Engineer: The site on this FeoA family protein from Fusobacterium mixes greasy and charged side chains across strands, loops and helices. How does a nanobody cover the hydrophobic ones while giving the charges suitable partners?

The target sequence is MVVPLAFAEQNKYFTIKNINSSSREKITLAEKGICTGNKICLIKNTSDNFIVKIGQCQYVIGFGFARNIMVEC

The starting nanobody (VHH) is QVQLQESGGGLVQAGGSLRLSCAASGRTISNYLIGWFRQAPGKEREFVATVDPKHGLAVYADFVKGRFTLSRDNAKNMVYLQMNSLKPEDTAVYYCGAGKDYGRFNREDGYDYWGQGTQVTVSS

Computed backbone of the complex, before any changes:
């Protein structure tokens, strides 16, 4: 089942299936290591802000990004 | 407290359509994940679809794939499930639920409030 990161279970790693964002937005995400094939963990969902972990780094991303990052559950 | 009431169920022939409604009162639906589940006799409740009414983002069970569409009307505090291309295996009682656990969107225990259900019967 492929879902937006916004609906992912917290504290579990999922593989990013695809990213439904503009090319500019994809570049921004890729700079953080958020790209197709990589694993991402949703640490916290506060509805409008999402704390994510990629490797050893944590980032805050908004709902606009979280809705477009599709993960395999 | 939020109170939920489903409506729009009925008898329809295979290939037909129905539109289910979930009316909420007590609190605005924009504070909740609103999900549809169904239960056939002798089976557990099964996830159908869910929507985040604040943002309009919906997720569907794989078996739904293109046949059902969620929408919402935040001003009326309503969520709708448009069901098209209905099959006899869609026959069930349909329940709407409200909850805040997005990670459990497809699980019964992700929802804290439930309606009484509306019967959908699809004849062959």
């Amino acid at each position: 089942m492929v879902v937006p990161l916004a609906f992912a279970e917290q504290n579990k790693y999922f593989t990013i299936k695809n990213i439904n964002s503009s090319s500019r937005e994809k570049i921004t995400l890729a700079e953080k290591g958020i790209c197709t094939g990589n694993k991402i963990c949703l640490i916290k969902n506060t509805s409008d802000n999402f704390i994510v972990k990629i490797g050893q780094c944590q980032y805050v991303i908004g709902f606009g990004f979280a809705r477009n990052i599709m993960v395999e559950c | 407290q939020v109170q939920l009431q489903e409506s729009g169920g009925g008898l329809v022939q295979a290939g037909g359509s129905l539109r289910l409604s979930c009316a909420a009162s007590g609190r605005t639906i924009s504070n909740y994940l609103i999900g549809w589940f169904r239960q056939a006799p002798g089976k557990e409740r099964e996830f159908v679809a869910t929507v985040d009414p604040k943002h309009g983002l919906a997720v569907y069970a794989d078996f739904v794939k293109g046949r059902f569409t969620l929408s919402r009307d935040n001003a009326k505090n309503m969520v709708y499930l448009q069901m098209n291309s209905l099959k006899p295996e869609d026959t069930a009682v349909y329940y709407c639920g409200a909850g805040k656990d997005y990670g459990r969107f497809n699980r019964e225990d992700g929802y804290d409030y439930w309606g009484q259900g509306t019967q959908v019967t699809v004849s062959s």

Analyst: Every structure and binding outcome here is a computational prediction, not a measurement. Numbering runs sequentially along each chain, without an antibody scheme. At the start, binder L33, T50, L57, V59, Y102 and F105 surround target F7, while binder K54 and H55 engage target D48.

Engineer: Binder T50, in CDR2, rests against target F7. How does T50→Y compare with the starting design, our running best, in affinity?

Analyst: It is predicted to fall far short. The variant has no reliable bound pose. The space beside F7 probably accommodates a small threonine but not a tyrosine ring.

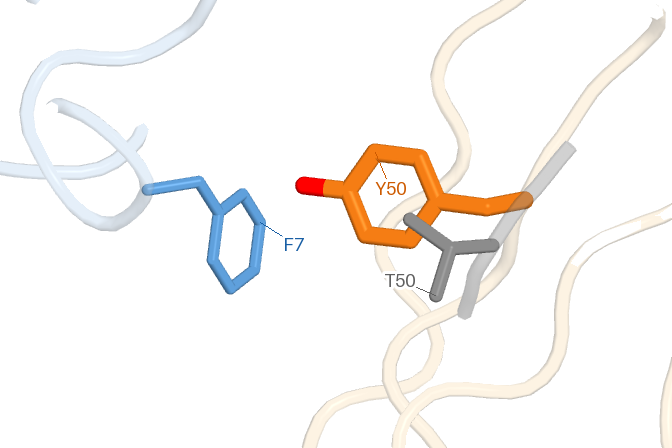
T50→Y beside target F7, with the old side chain gray, the new one orange and target residues blue. The close-ups each come from a single predicted structure, whose polar contacts are dashed; the text counts only contacts that most of the models share.

Engineer: Binder H55, in CDR2, hydrogen-bonds to target D48 and packs against F63. How does binding shift, if at all, with H55→L?

Analyst: It shifts sharply downward in the prediction, and the binder cannot be placed with confidence. Leucine cannot donate a side-chain hydrogen bond, which may leave D48 short of a partner.

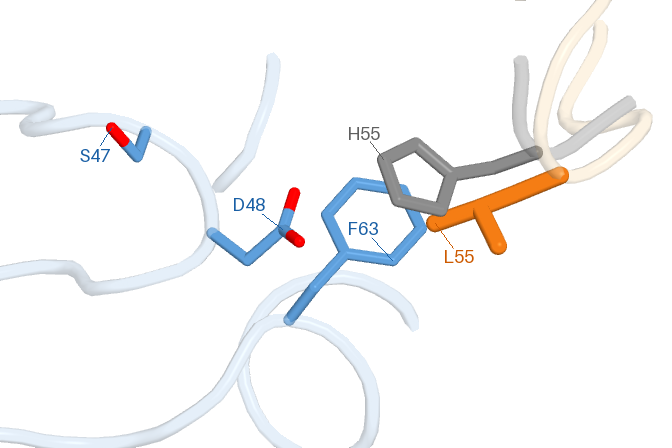
H55→L with target S47, D48 and F63.

Engineer: Binder L33, in CDR1, touches target F7. Is the L33→I variant a stronger binder?

Analyst: Yes, it is predicted to be stronger, and it becomes the running best. I33 still touches F7, so the contacts alone don't explain the gain. Branching closer to the backbone may give a snugger fit.

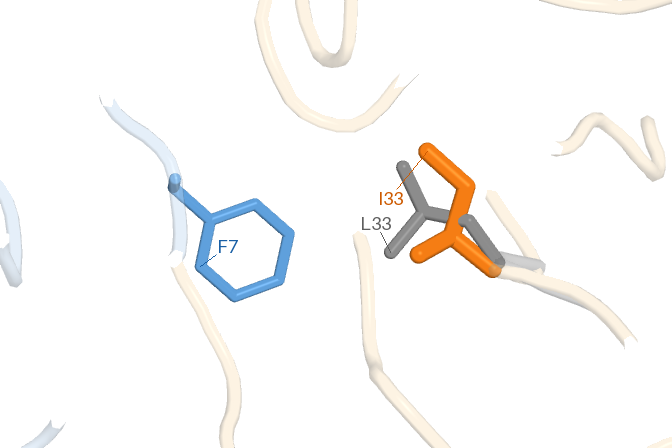
L33→I beside target F7.

Engineer: Binder P53, in CDR2, has no lasting contact with the target. Is P53→V favourable for binding?

Analyst: Yes, it is predicted to be favourable, and it is carried forward with I33. V53 makes no lasting contact either, but neighbouring binder D52 now packs against target F7. Releasing proline's backbone constraint may let the loop settle differently.

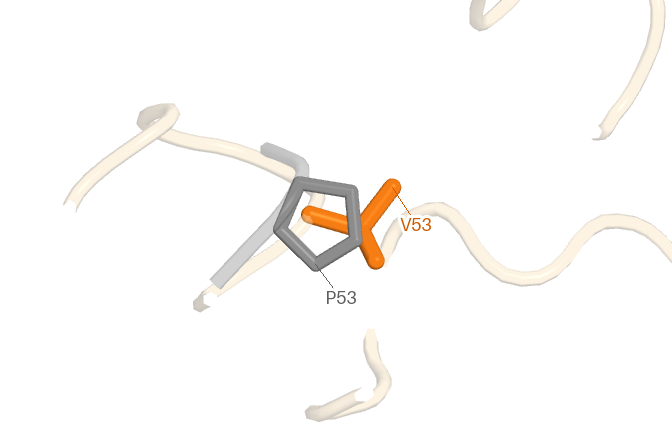
P53→V, with no target residue near enough to be drawn.

Engineer: Binder L57, in CDR2, lies against target P4, F7, F63 and R67. State how L57→W alters the interaction.

Analyst: The modelled interaction is greatly diminished. Tryptophan keeps F7, F63 and R67 and reaches target A6 and F50, but loses P4, while binder H55 picks up target S47. The large indole probably distorts the fit despite its longer reach.

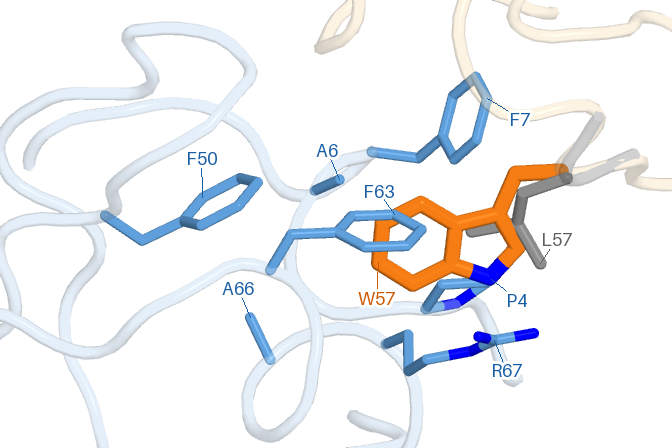
L57→W among target P4, A6, F7, F50, F63, A66 and R67.

Engineer: Binder F105, in CDR3, covers target M1, V3 and F7. Is F105→P expected to increase affinity?

Analyst: No, a large decrease is expected, with no dependable pose. Proline presumably cannot span this hydrophobic patch, and it may also bend the loop.

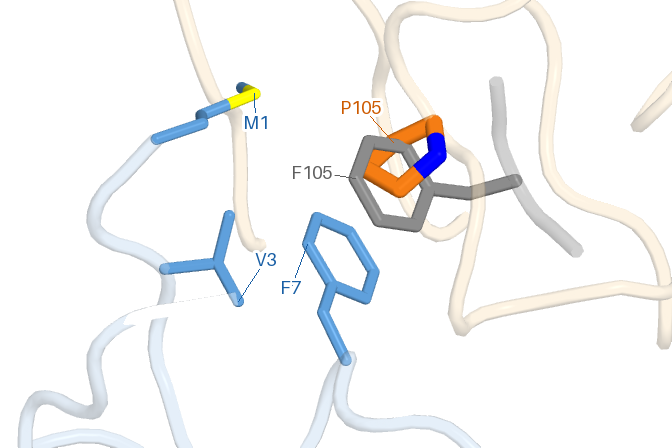
F105→P with target M1, V3 and F7.

Engineer: At that same position over target M1, V3 and F7, how does F105→L compare with the running best?

Analyst: Its predicted affinity falls well short. Leucine holds M1 and F7 but loses V3. Being hydrophobic seems insufficient without the breadth of the ring.

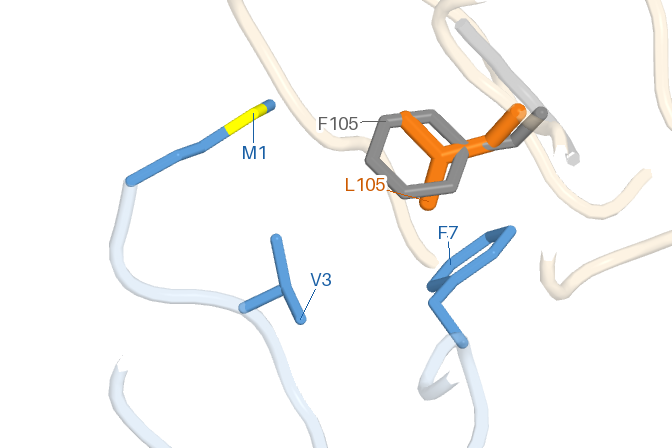
F105→L near target M1, V3 and F7.

Engineer: Back at binder L57, between target P4, F7, F63 and R67, which way does binding shift with L57→F?

Analyst: The computed shift is steeply downward. Phenylalanine touches the same residues, so its own contacts don't explain the loss. Binder D52 trades target F7 for F63, hinting that the ring displaces the loop.

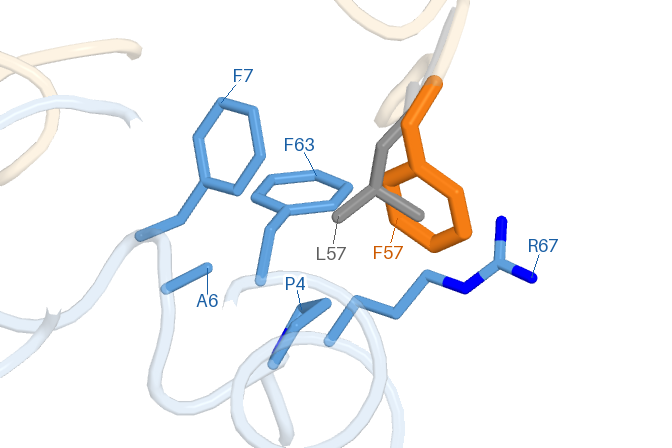
L57→F among target P4, A6, F7, F63 and R67.

Engineer: Binder H55 meets target D48 and F63. With I33 and V53 now in place, does H55→L make a stronger binder?

Analyst: No, it is predicted to be much weaker, again without a trustworthy pose. The retained mutations apparently cannot make up for losing histidine.

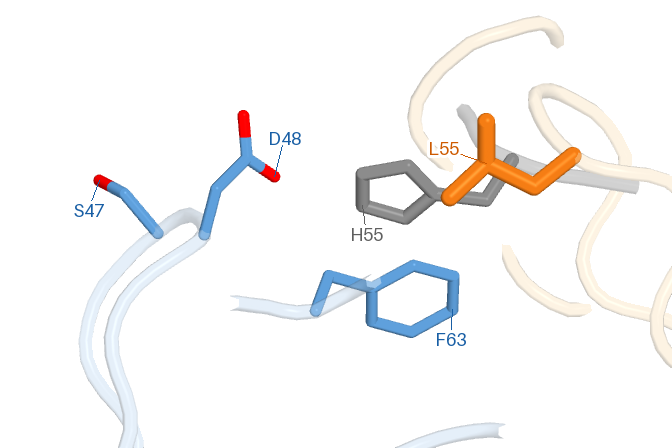
H55→L in the updated binder, with target S47, D48 and F63.

Engineer: Binder N106, in CDR3, only grazes target M1. Is N106→G a favourable change?

Analyst: It is predicted to be neutral, so the running best keeps N106. Glycine has no persistent target contact, suggesting that the light touch on M1 contributes little.

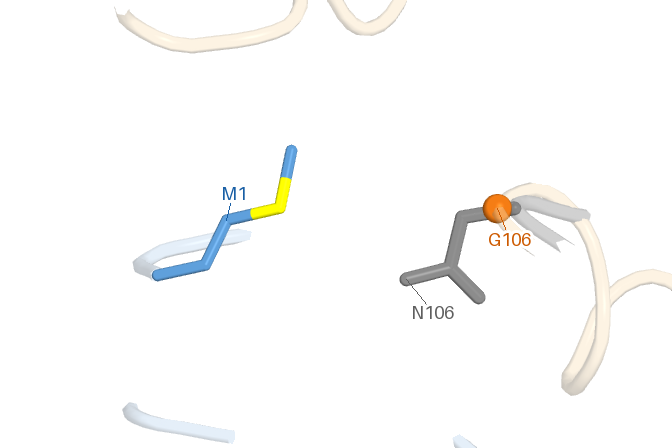
N106→G near target M1.

Engineer: What does F105→I do to the interaction, given that binder F105 spans target M1, V3 and F7?

Analyst: It is strongly diminished in the model. Isoleucine retains only F7. Binder N106 now packs against M1, but binder I33 and T50 both lose F7. The phenyl ring may therefore help seat the rest of the interface.

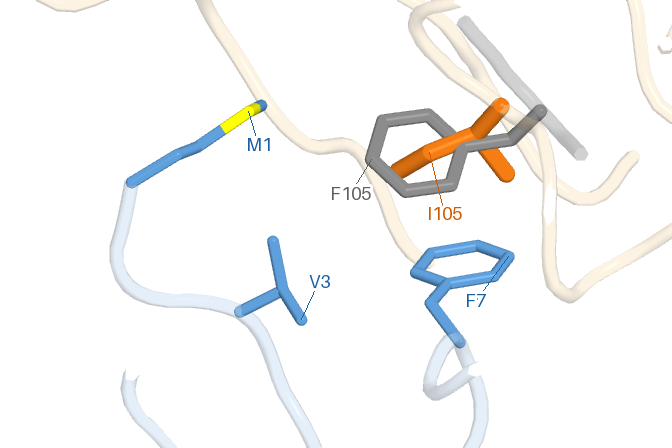
F105→I with target M1, V3 and F7.

Engineer: Should we expect higher affinity from L57→A, where the binder's leucine contacts target P4, F7, F63 and R67?

Analyst: No, a large drop is expected. Alanine keeps only F63, which binder D52 now also touches. A methyl group likely leaves a gap, so shrinking this residue is costly, as enlarging it is.

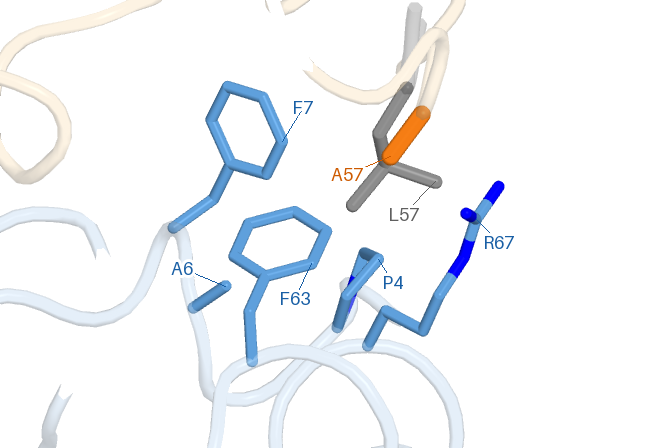
L57→A among target P4, A6, F7, F63 and R67.

Engineer: Binder H55 pairs with target D48 and leans on F63. How does H55→M measure up to the running best?

Analyst: It falls short in predicted affinity, though less severely than leucine. Methionine preserves the F63 packing but not the D48 hydrogen bond. Its flexibility may help it fit, yet both replacements point to the value of that polar contact.

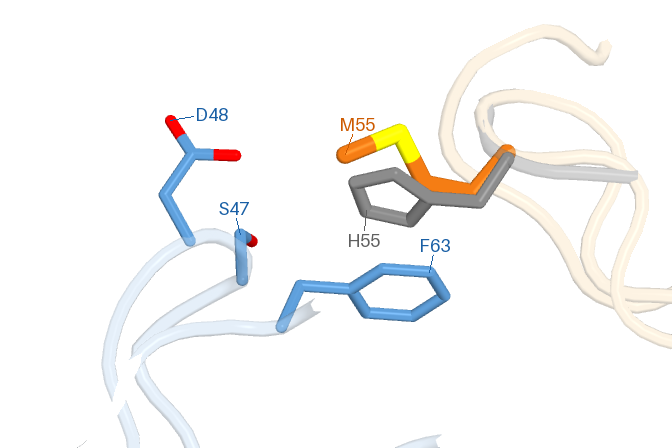
H55→M with target S47, D48 and F63.

Engineer: Does binding shift with F105→Y, at the binder position covering target M1, V3 and F7?

Analyst: It shifts downward in the prediction, by less than with proline, leucine or isoleucine. Tyrosine keeps V3 and F7 but loses M1. The ring probably preserves much of the fit, while the hydroxyl suits this greasy patch poorly.

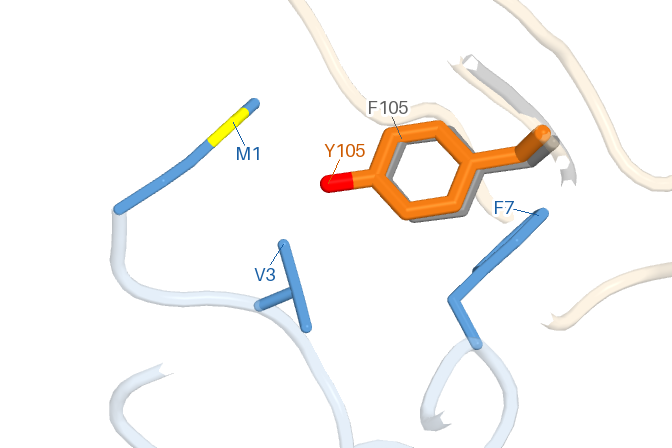
F105→Y near target M1, V3 and F7.

Engineer: Binder L57 nestles among target P4, F7, F63 and R67. Does the L57→I variant bind more strongly?

Analyst: No, it is modelled as far weaker. Isoleucine keeps F7, F63 and R67 but misses P4. Since the two side chains are isomers, this spot appears to select for shape as well as size.

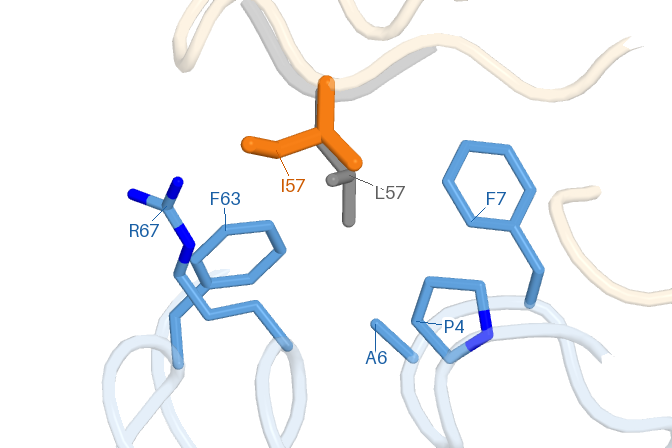
L57→I among target P4, A6, F7, F63 and R67.

Engineer: Binder Y102, in CDR3, sits against target F7. Is Y102→P favourable?

Analyst: Yes, it is predicted to be highly favourable, and it joins I33 and V53 in the running best. Proline also sits against F7, so no new partner at this position accounts for the gain. Its compact ring may fit better while stiffening CDR3 in a useful shape.

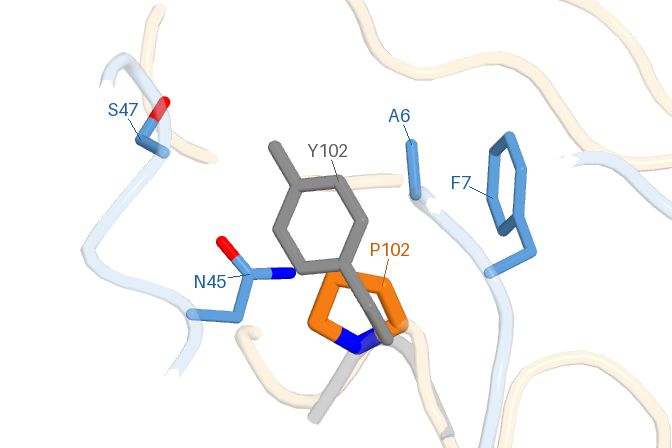
Y102→P with target A6, F7, N45 and S47.

Engineer: With binder P102 now against target F7, state how P102→S changes the interaction.

Analyst: The computed interaction is diminished, so proline stays. Serine still touches F7 and adds hydrogen bonds to target N45 and the backbone of A6. These may merely replace bonds to water, without repaying the loss of proline's rigidity and nonpolar surface.

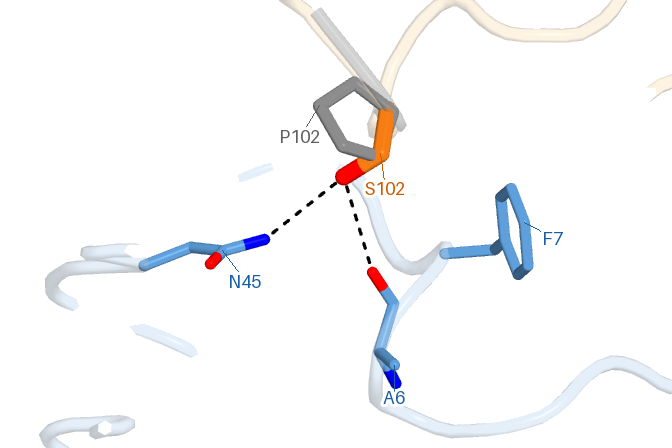
P102→S with target A6, F7 and N45.

Engineer: Binder G103, in CDR3, brushes target F7, A8 and E9. Is G103→R expected to raise affinity?

Analyst: No, a large decrease is expected. Arginine packs against target Q10 and hydrogen-bonds to N45, but binder T50 loses target F7, and binder R107 loses the salt bridge it makes with target E9 in the running best. The loop probably needs glycine's small size or backbone freedom.

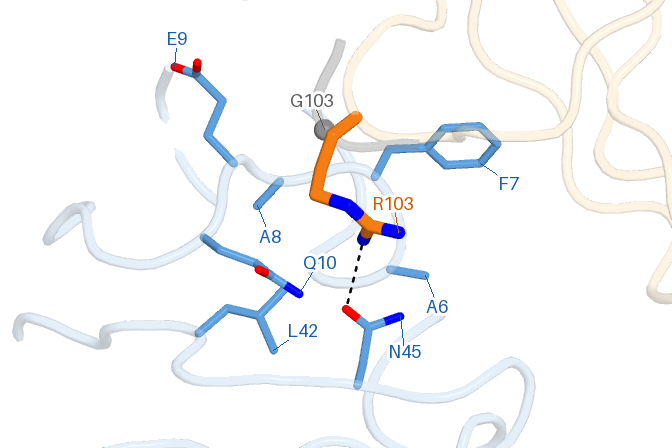
G103→R with target A6, F7, A8, E9, Q10, L42 and N45.

Engineer: Which design is best overall?

Analyst: The one with L33→I + P53→V + Y102→P. It is predicted to bind far better than the start, and its interface is modelled with confidence.

Its sequence is QVQLQESGGGLVQAGGSLRLSCAASGRTISNYIIGWFRQAPGKEREFVATVDVKHGLAVYADFVKGRFTLSRDNAKNMVYLQMNSLKPEDTAVYYCGAGKDPGRFNREDGYDYWGQGTQVTVSS

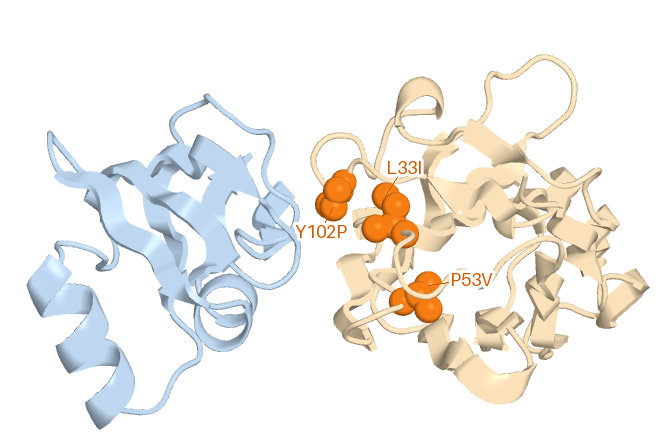
The final complex, with the target pale blue, the binder pale orange and side chains that differ from the start as orange spheres.

Engineer: What does this target want from a binder?

Analyst: The predictions favour a close-fitting, largely nonpolar enclosure for target F7, formed by binder I33, T50, D52, L57, V59, P102 and F105. Leucine suits binder position 57, reaching target P4, F63 and R67, and phenylalanine suits 105, spanning target M1 and V3. Every replacement tried at either position lowers predicted affinity.

The polar contacts pair binder K54 and H55 with target D48, and binder R107 with target E9. Among these, only H55 is tested directly, and its ability to both hydrogen-bond and pack against target F63 appears to matter.

The predicted gains come from isoleucine at binder position 33, valine at 53 and proline at 102, probably through better fit and loop shape. The predictions argue against bulk at 50 or 103, against nonpolar replacements at 55, and against adding hydrogen bonds at the expense of the fit around target F7.